The target is a bacterial PqqD family protein.

Target sequence: MFRKKENEKALSRREIIDQWLELFPFRQMDYESGDDDRITVLVPHPENWLTRKLLPKPKHPAQKIRLDEIGSFVWRHFDGKHSINTICEKLDEKFGKRVESSRERTVIFAQQLYKNSYIKVFSKKNSDQSTAEDPAGDL

Starting binder sequence: QEEEEEIIEEVFEKFREIFKRALEKAADNPENIEEALEEAFEEAEEAIEEEPKSSKERKLYEAVYEIYKNYYRQYPKEVLRYFQDEGQLSFDQ

Here is the predicted structure of the unmutated complex.
Amino acid sequence: MFRKKENEKALSRREIIDQWLELFPFRQMDYESGDDDRITVLVPHPENWLTRKLLPKPKHPAQKIRLDEIGSFVWRHFDGKHSINTICEKLDEKFGKRVESSRERTVIFAQQLYKNSYIKVFSKKNSDQSTAEDPAGDL
Amino acid sequence: QEEEEEIIEEVFEKFREIFKRALEKAADNPENIEEALEEAFEEAEEAIEEEPKSSKERKLYEAVYEIYKNYYRQYPKEVLRYFQDEGQLSFDQ
């Protein structure tokens, strides 16, 4: 866990990136691999009285969220065994100039998935046995 | 208790079906979601005028309808997205 937030200064953009680079993301959703190594994330529909009473039943048993090529590559490495910094090194090697400024872009991507509960993030490798982090600050 | 709960659920089911049809219409043309919902509001209001058999039942229809109307007016695109249940996410979004 990060520091208690009472009376804390807001983290700078650089500090947020640096914190996230050391985290180990771990997928929390099932997914499908398609042709061309594209990933489709399978997201359960929310279940509460509001969705049950007001909304009709969805057409499919789970939401299908298709990722692009670079997002799919990153998702495949969200296995709790790679830090975001390591993933960025692999991105740089595979995609070169297409992923210029990879660290900031990957952190933004990871934060989006974290906010949607598609991933958890951990401070240590092999995080199945450790407590998930709740990082401060958005980019 | 059980009979009263069943009546309430039937009223919810009535409005769910009305709004489901609106979402089905908009699924192929999402830009039309607000027009499709206005048609659903009109259909729902007609049901309130025609279907209740007592003043008490009409007030139940009206109370449930207000929940639907407020939610669907506030979140039309979100509800359509939930119903369609497909999407895309790019690395740079």
């Amino acid at each position: 866990m990060f520091r208690k937030k009472e009376n804390e200064k807001a983290l700078s953009r650089r500090e947020i990136i640096d914190q996230w680079l050391e985290l180990f993301p771990f997928r929390q959703m099932d997914y499908e691999s398609g042709d061309d190594d594209r990933i489709t994330v399978l997201v359960p529909h929310p279940e509460n009285w509001l969705t049950r009473k007001l909304l009709p039943k969805p057409k499919h048993p789970a939401q299908k969220i298709r990722l692009d090529e670079i997002g799919s590559f990153v998702w495949r490495h969200f296995d709790g065994k790679h830090s975001i910094n390591t993933i960025c090194e692999k991105l740089d090697e595979k995609f070169g100039k297409r992923v210029e400024s990879s660290r900031e872009r990957t952190v933004i991507f990871a934060q989006q998935l974290y906010k949607n509960s598609y991933i958890k993030v951990f401070s240590k490798k092999n995080s199945d046995q450790s407590t998930a982090e709740d990082p401060a600050g958005d980019l | 208790q059980e009979e009263e709960e069943e009546i309430i659920e039937e009223v919810f089911e009535k409005f769910r079906e009305i709004f489901k049809r609106a979402l089905e219409k908009a699924a192929d043309n999402p830009e039309n979601i607000e027009e499709a919902l206005e048609e659903a509001f009109e259909e729902a209001e007609e049901a309130i005028e025609e279907e209740p058999k007592s003043s008490k039942e009409r007030k139940l229809y009206e109370a449930v309808y207000e929940i639907y109307k407020n939610y669907y007016r506030q979140y039309p695109k979100e509800v359509l997205r939930y119903f369609q249940d497909e999407g895309q996410l790019s690395f740079d979004q």

All structures and changes in binding described here are computed predictions, and none has been confirmed by measurement.

Problem: Each trial alters the template, the best design so far. The binder's strand residue Gly87 makes backbone hydrogen bonds with the target's Lys64 and Arg66. Is changing glycine 87 to isoleucine predicted to help or hurt?

Solution: It helps, and the variant becomes the template. Ile87 keeps those bonds and packs against the target's Ile65. Its branched side chain probably both suits a strand and adds hydrophobic contact.

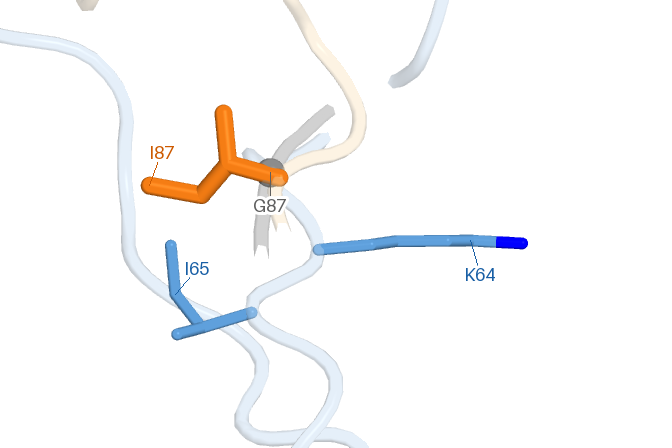
Glycine 87 to isoleucine beside the target's Lys64 and Ile65, with the old side chain gray, the new orange and target residues blue. These views use one predicted model apiece and draw its polar contacts as dashes; the discussion ignores those that don't recur across predictions.

Problem: The binder's first-helix Glu9 forms a salt bridge with the target's Lys53. Its loop residue Phe91 fills a pocket of the target's Ile70, Gly71, Val74, Arg105, Thr106 and Phe109. True or false: replacing glutamate 9 with arginine and phenylalanine 91 with leucine leaves predicted binding about equal?

Solution: False; the variant binds worse in the model. Arg9 finds no stable partner, and the smaller Leu91 misses the target's Gly71. Either replacement could be responsible.

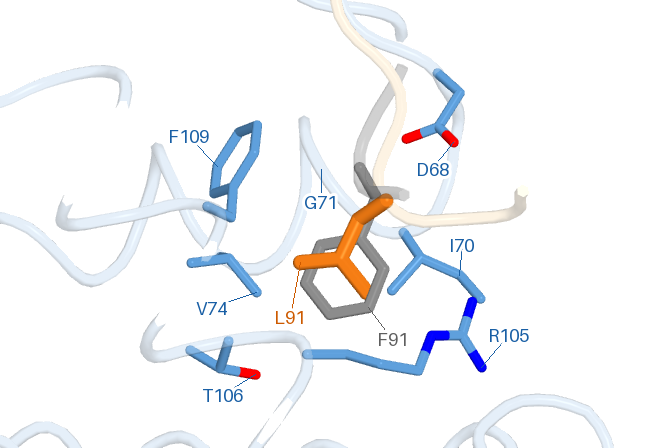
Phenylalanine 91 to leucine among the target's Ile70, Gly71, Val74 and Phe109.

Problem: The binder's first-helix Leu23 rests on the target's Pro56. Could you say whether changing leucine 23 to lysine gives better predicted attachment?

Solution: Yes, it does, and lysine is carried forward. It still touches Pro56 and also hydrogen-bonds to the backbone of the target's Lys57. A long hydrocarbon stem with a polar tip seems to serve both purposes.

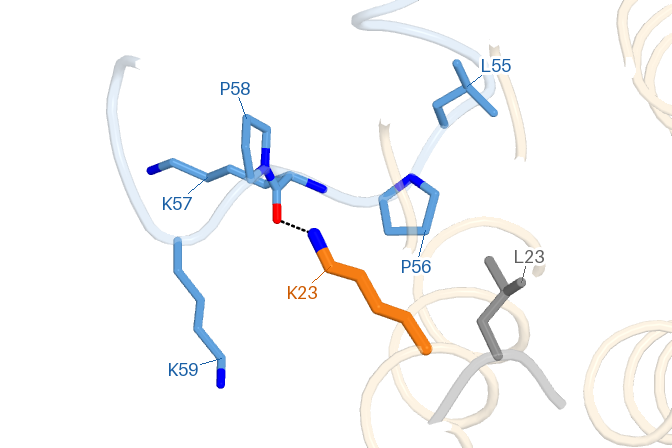
Leucine 23 to lysine beside the target's Pro56 and Lys57.

Problem: The binder's Phe91 reaches Gly71 and Val74 in the target's pocket. Say whether changing phenylalanine 91 to tryptophan hurts or helps predicted binding.

Solution: It hurts greatly. Trp91 loses both contacts, touches the target's Leu91, Val99 and Ser102, and hydrogen-bonds to its Thr106. The larger ring may not seat in the same way.

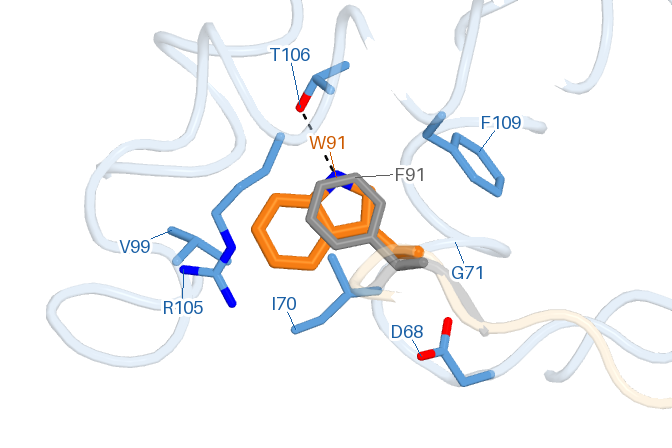
Phenylalanine 91 to tryptophan near the target's Gly71, Val99 and Thr106.

Problem: The binder's Phe91 also lies against the target's hydrophobic Ile70 and Phe109. If phenylalanine 91 goes to glutamine, is the binder expected to hold on more firmly?

Solution: No, far less firmly, and no reliable bound arrangement emerges. A polar amide is probably a poor substitute for a ring in this largely greasy pocket.

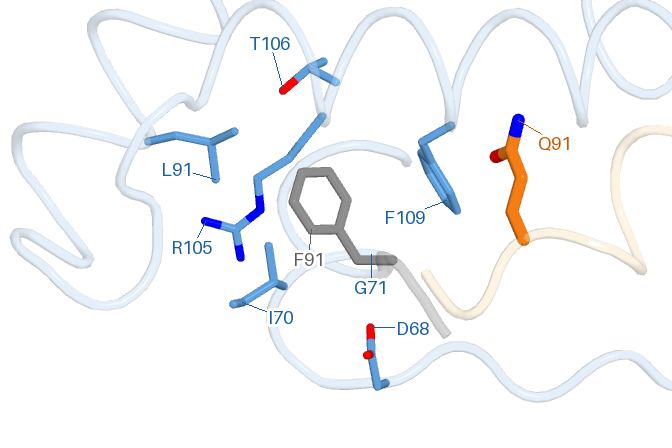
Phenylalanine 91 to glutamine, overlaid on the template's pose, near the target's Ile70 and Phe109.

Problem: The binder's Lys23 touches the target's Pro56 and bonds to the backbone of its Lys57. Does changing lysine 23 to isoleucine help or hurt in the prediction?

Solution: It hurts greatly. Ile23 retains the Pro56 contact but, like the original leucine, cannot make the hydrogen bond, which suggests that the polar tip matters.

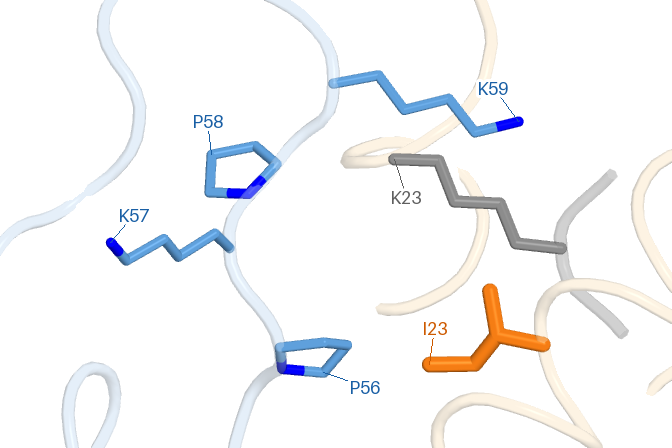
Lysine 23 to isoleucine beside the target's Pro56 and Lys57.

Problem: The binder's third-helix Tyr68 leans on the target's Leu54. The claim is that changing tyrosine 68 to phenylalanine leaves predicted binding about equal. True or false?

Solution: False; the variant is predicted to bind better and becomes the template. Phe68 touches the same leucine, so the contacts do not explain the gain. Shedding a hydroxyl may suit this nonpolar spot.

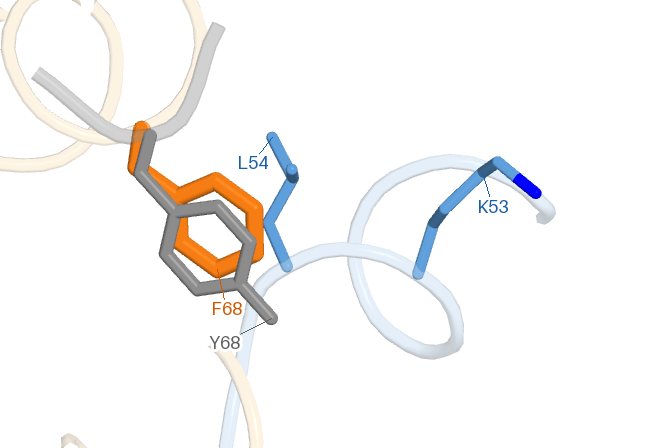
Tyrosine 68 to phenylalanine near the target's Lys53 and Leu54.

Problem: In this template, the binder's Phe91 still contacts the target's Gly71 and Val74. Can you tell whether changing phenylalanine 91 to tryptophan now improves predicted attachment?

Solution: No, it is much poorer. Trp91 again trades those contacts for the target's Leu91, Val99 and Ser102, and its hydrogen bond to Thr106 apparently does not compensate.

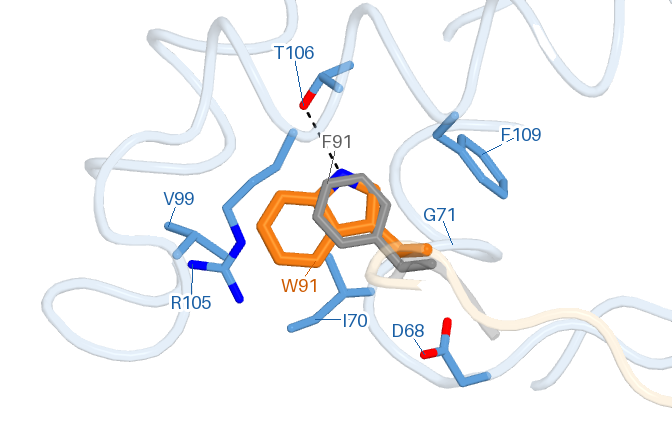
Phenylalanine 91 to tryptophan among the target's Ile70, Gly71, Val99 and Thr106.

Problem: The binder's Asp85, in the loop before its strand, touches the target's Lys59 and bonds to the backbones of that residue and Lys64. Say whether changing aspartate 85 to glycine hurts or helps modelled binding.

Solution: It hurts greatly. Only the Lys64 bond survives. Losing the side chain probably removes an anchor and loosens the loop.

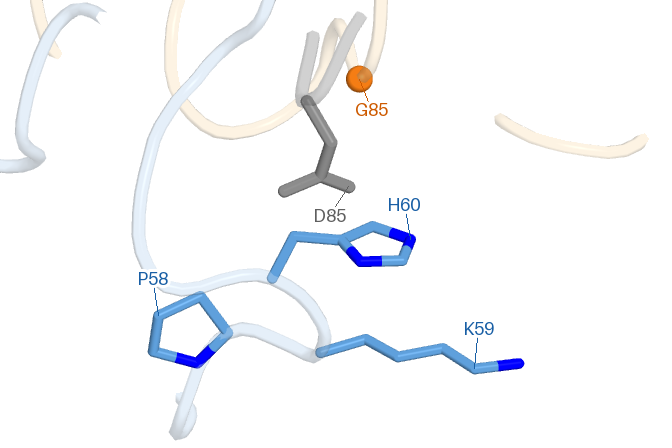
Aspartate 85 to glycine near the target's Pro58, Lys59 and His60.

Problem: The binder's Phe91 ring sits against the target's Gly71 and Thr106. Would changing phenylalanine 91 to tyrosine give a firmer predicted hold?

Solution: No, a less firm one. Tyr91 hydrogen-bonds to the target's Thr106 and the backbone of its Ser102 but loses Gly71. The new bonds may not repay the cost of burying a hydroxyl.

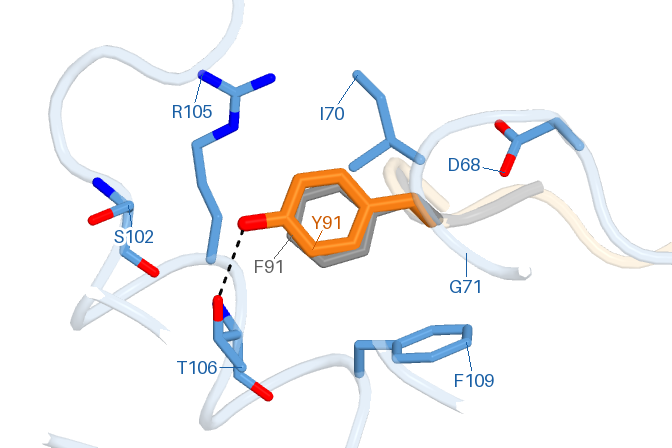
Phenylalanine 91 to tyrosine near the target's Gly71, Ser102 and Thr106.

Problem: The binder's third-helix Tyr72 touches the target's Leu55 and bonds to the backbone of its Leu54. The binder's loop residue Gln84 makes a backbone hydrogen bond to the target's Gln63. Is changing tyrosine 72 to tryptophan along with glutamine 84 to asparagine predicted to help or hurt?

Solution: It hurts greatly. Asn84 keeps its bond, while Trp72 makes no lasting contact. That points toward the tryptophan, though neither replacement is tested alone.

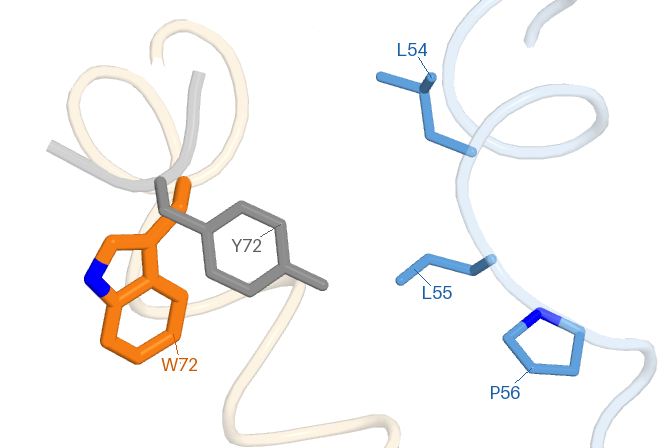
Tyrosine 72 to tryptophan near the target's Leu54, Leu55 and Pro56.

Problem: The binder's first-helix Phe12 touches the target's Lys53 and Leu54, and its Phe68 also touches Leu54. True or false: changing phenylalanine 12 to leucine and phenylalanine 68 to methionine leaves predicted binding about equal?

Solution: False; modelled binding improves, and both replacements enter the template. Leu12 keeps only Leu54, while Met68 spans the target's Leu50, Leu54 and Leu55. The binder's Phe15 and Val64 also reach Leu54, although Glu9 loses its salt bridge. More flexible side chains may fit these leucines better, but neither replacement can be credited alone.

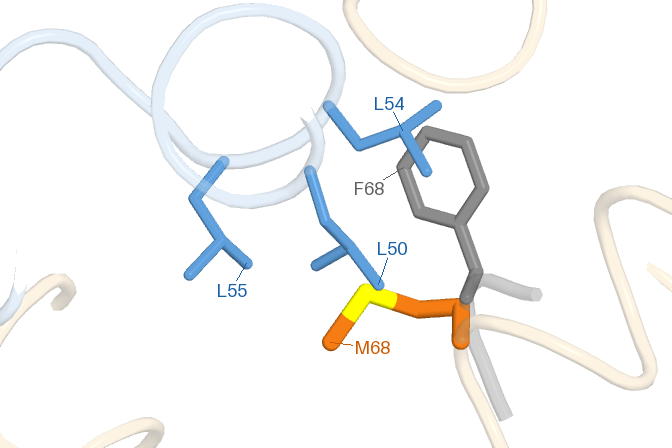
Phenylalanine 68 to methionine, with the old binder overlaid on the new pose, beside the target's Leu50, Leu54 and Leu55.

Problem: The binder's third-helix Tyr71 touches the target's Leu50 and Thr51 and hydrogen-bonds to its Asn48. The binder's loop residue Asp92 forms a salt bridge with the target's Arg105. Could you say whether changing tyrosine 71 to leucine and aspartate 92 to tyrosine improves predicted attachment?

Solution: No, it worsens. Leu71 only grazes the target. Tyr92 gives up the salt bridge, while touching the target's Ile70 and hydrogen-bonding with its Arg98 and Arg105. Either loss could explain the decline.

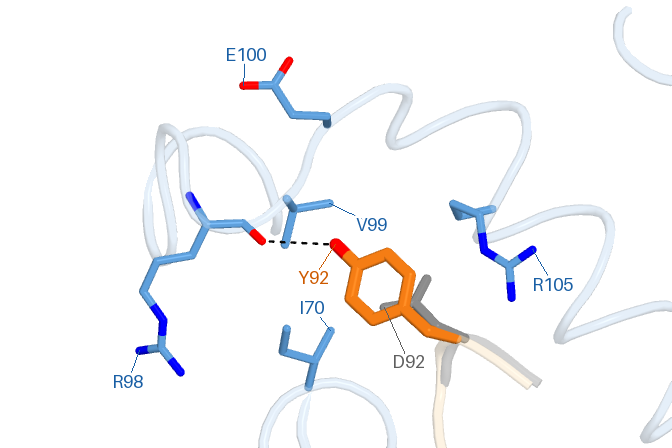
Aspartate 92 to tyrosine near the target's Ile70, Arg98 and Arg105.

Problem: With Leu12 and Met68 in the template, the binder's Phe91 occupies the same target pocket. Say whether changing phenylalanine 91 to tryptophan hurts or helps predicted binding here.

Solution: Neither, and the template stays. Trp91 sits much as in the earlier trials, so its contacts do not explain the milder result. Its cost may depend on the rest of the binder.

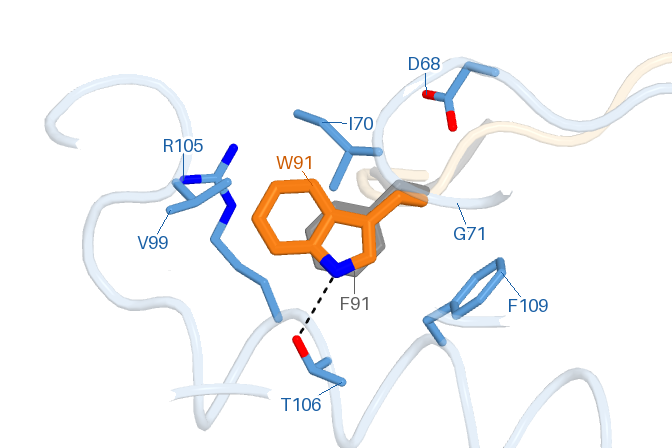
Phenylalanine 91 to tryptophan near the target's Ile70, Val99, Thr106 and Phe109.

Problem: The binder's first-helix Phe19 lies against the target's Pro56. If phenylalanine 19 goes to glutamate, is the binder expected to grip more firmly?

Solution: No, far less firmly, and the model finds no convincing complex. A charge here probably spoils hydrophobic packing against the proline or within the binder.

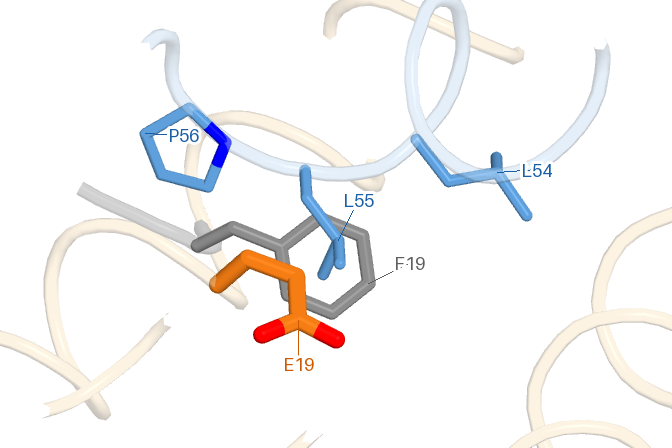
Phenylalanine 19 to glutamate near the target's Leu54, Leu55 and Pro56.

Problem: The binder's Asp92 pairs with the target's Arg105. Does changing aspartate 92 to glutamate help or hurt predicted binding?

Solution: Neither, so aspartate stays. Glu92 pairs with the target's Arg98 instead and touches its Ile70, but approaches its negatively charged Asp68. These effects may cancel.

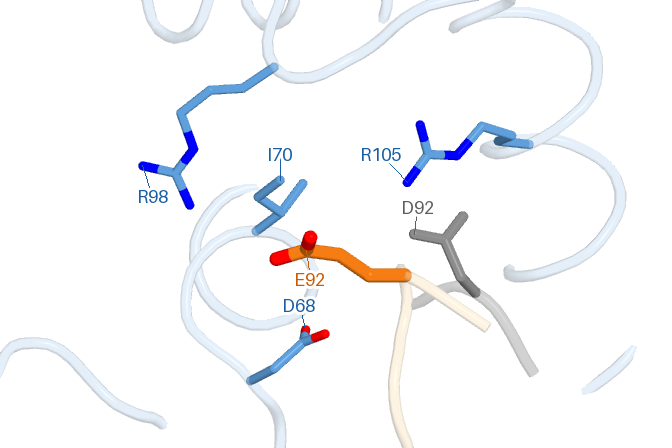
Aspartate 92 to glutamate near the target's Asp68, Arg98 and Arg105.

The best design carries Leu12, Lys23, Met68 and Ile87. It is predicted to bind far better than the starting binder, with a confidently modelled interface.

Final binder sequence: QEEEEEIIEEVLEKFREIFKRAKEKAADNPENIEEALEEAFEEAEEAIEEEPKSSKERKLYEAVYEIMKNYYRQYPKEVLRYFQDEIQLSFDQ

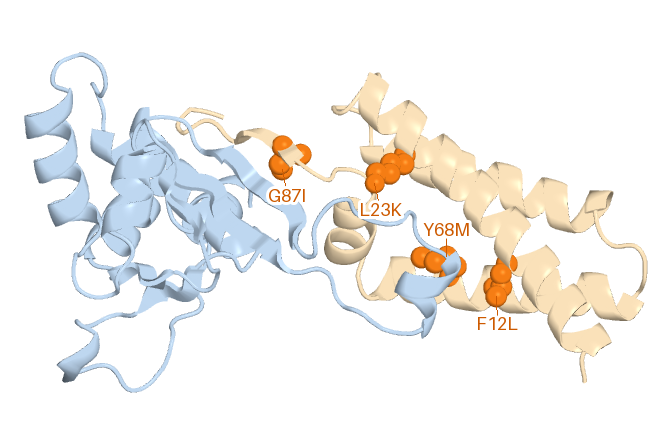
The final complex, with the target pale blue, the binder pale orange and side chains that differ from the start as orange spheres.

The predictions favor a binder that covers the target's Leu50, Leu54, Leu55 and Pro56 with nonpolar side chains, including Phe19 and the combination of Leu12 and Met68. They favor polar anchors nearby, with the binder's Lys23 and Asp85 bonding to the backbones of the target's Lys57 and Lys59. The binder's strand should pair with the target's Lys64 and Arg66, with a hydrophobic residue at binder position 87 against the target's Ile65.

At binder position 91, the predictions favor phenylalanine for the pocket around the target's Gly71 and Phe109, followed by either acidic residue at 92 to meet a target arginine. They disfavor glutamine or tyrosine at 91, and tryptophan there at best breaks even. They also disfavor glutamate at binder position 19, isoleucine at 23 and glycine at 85. The binder's Tyr71 and Tyr72 seem worth keeping, though that evidence comes only from paired replacements.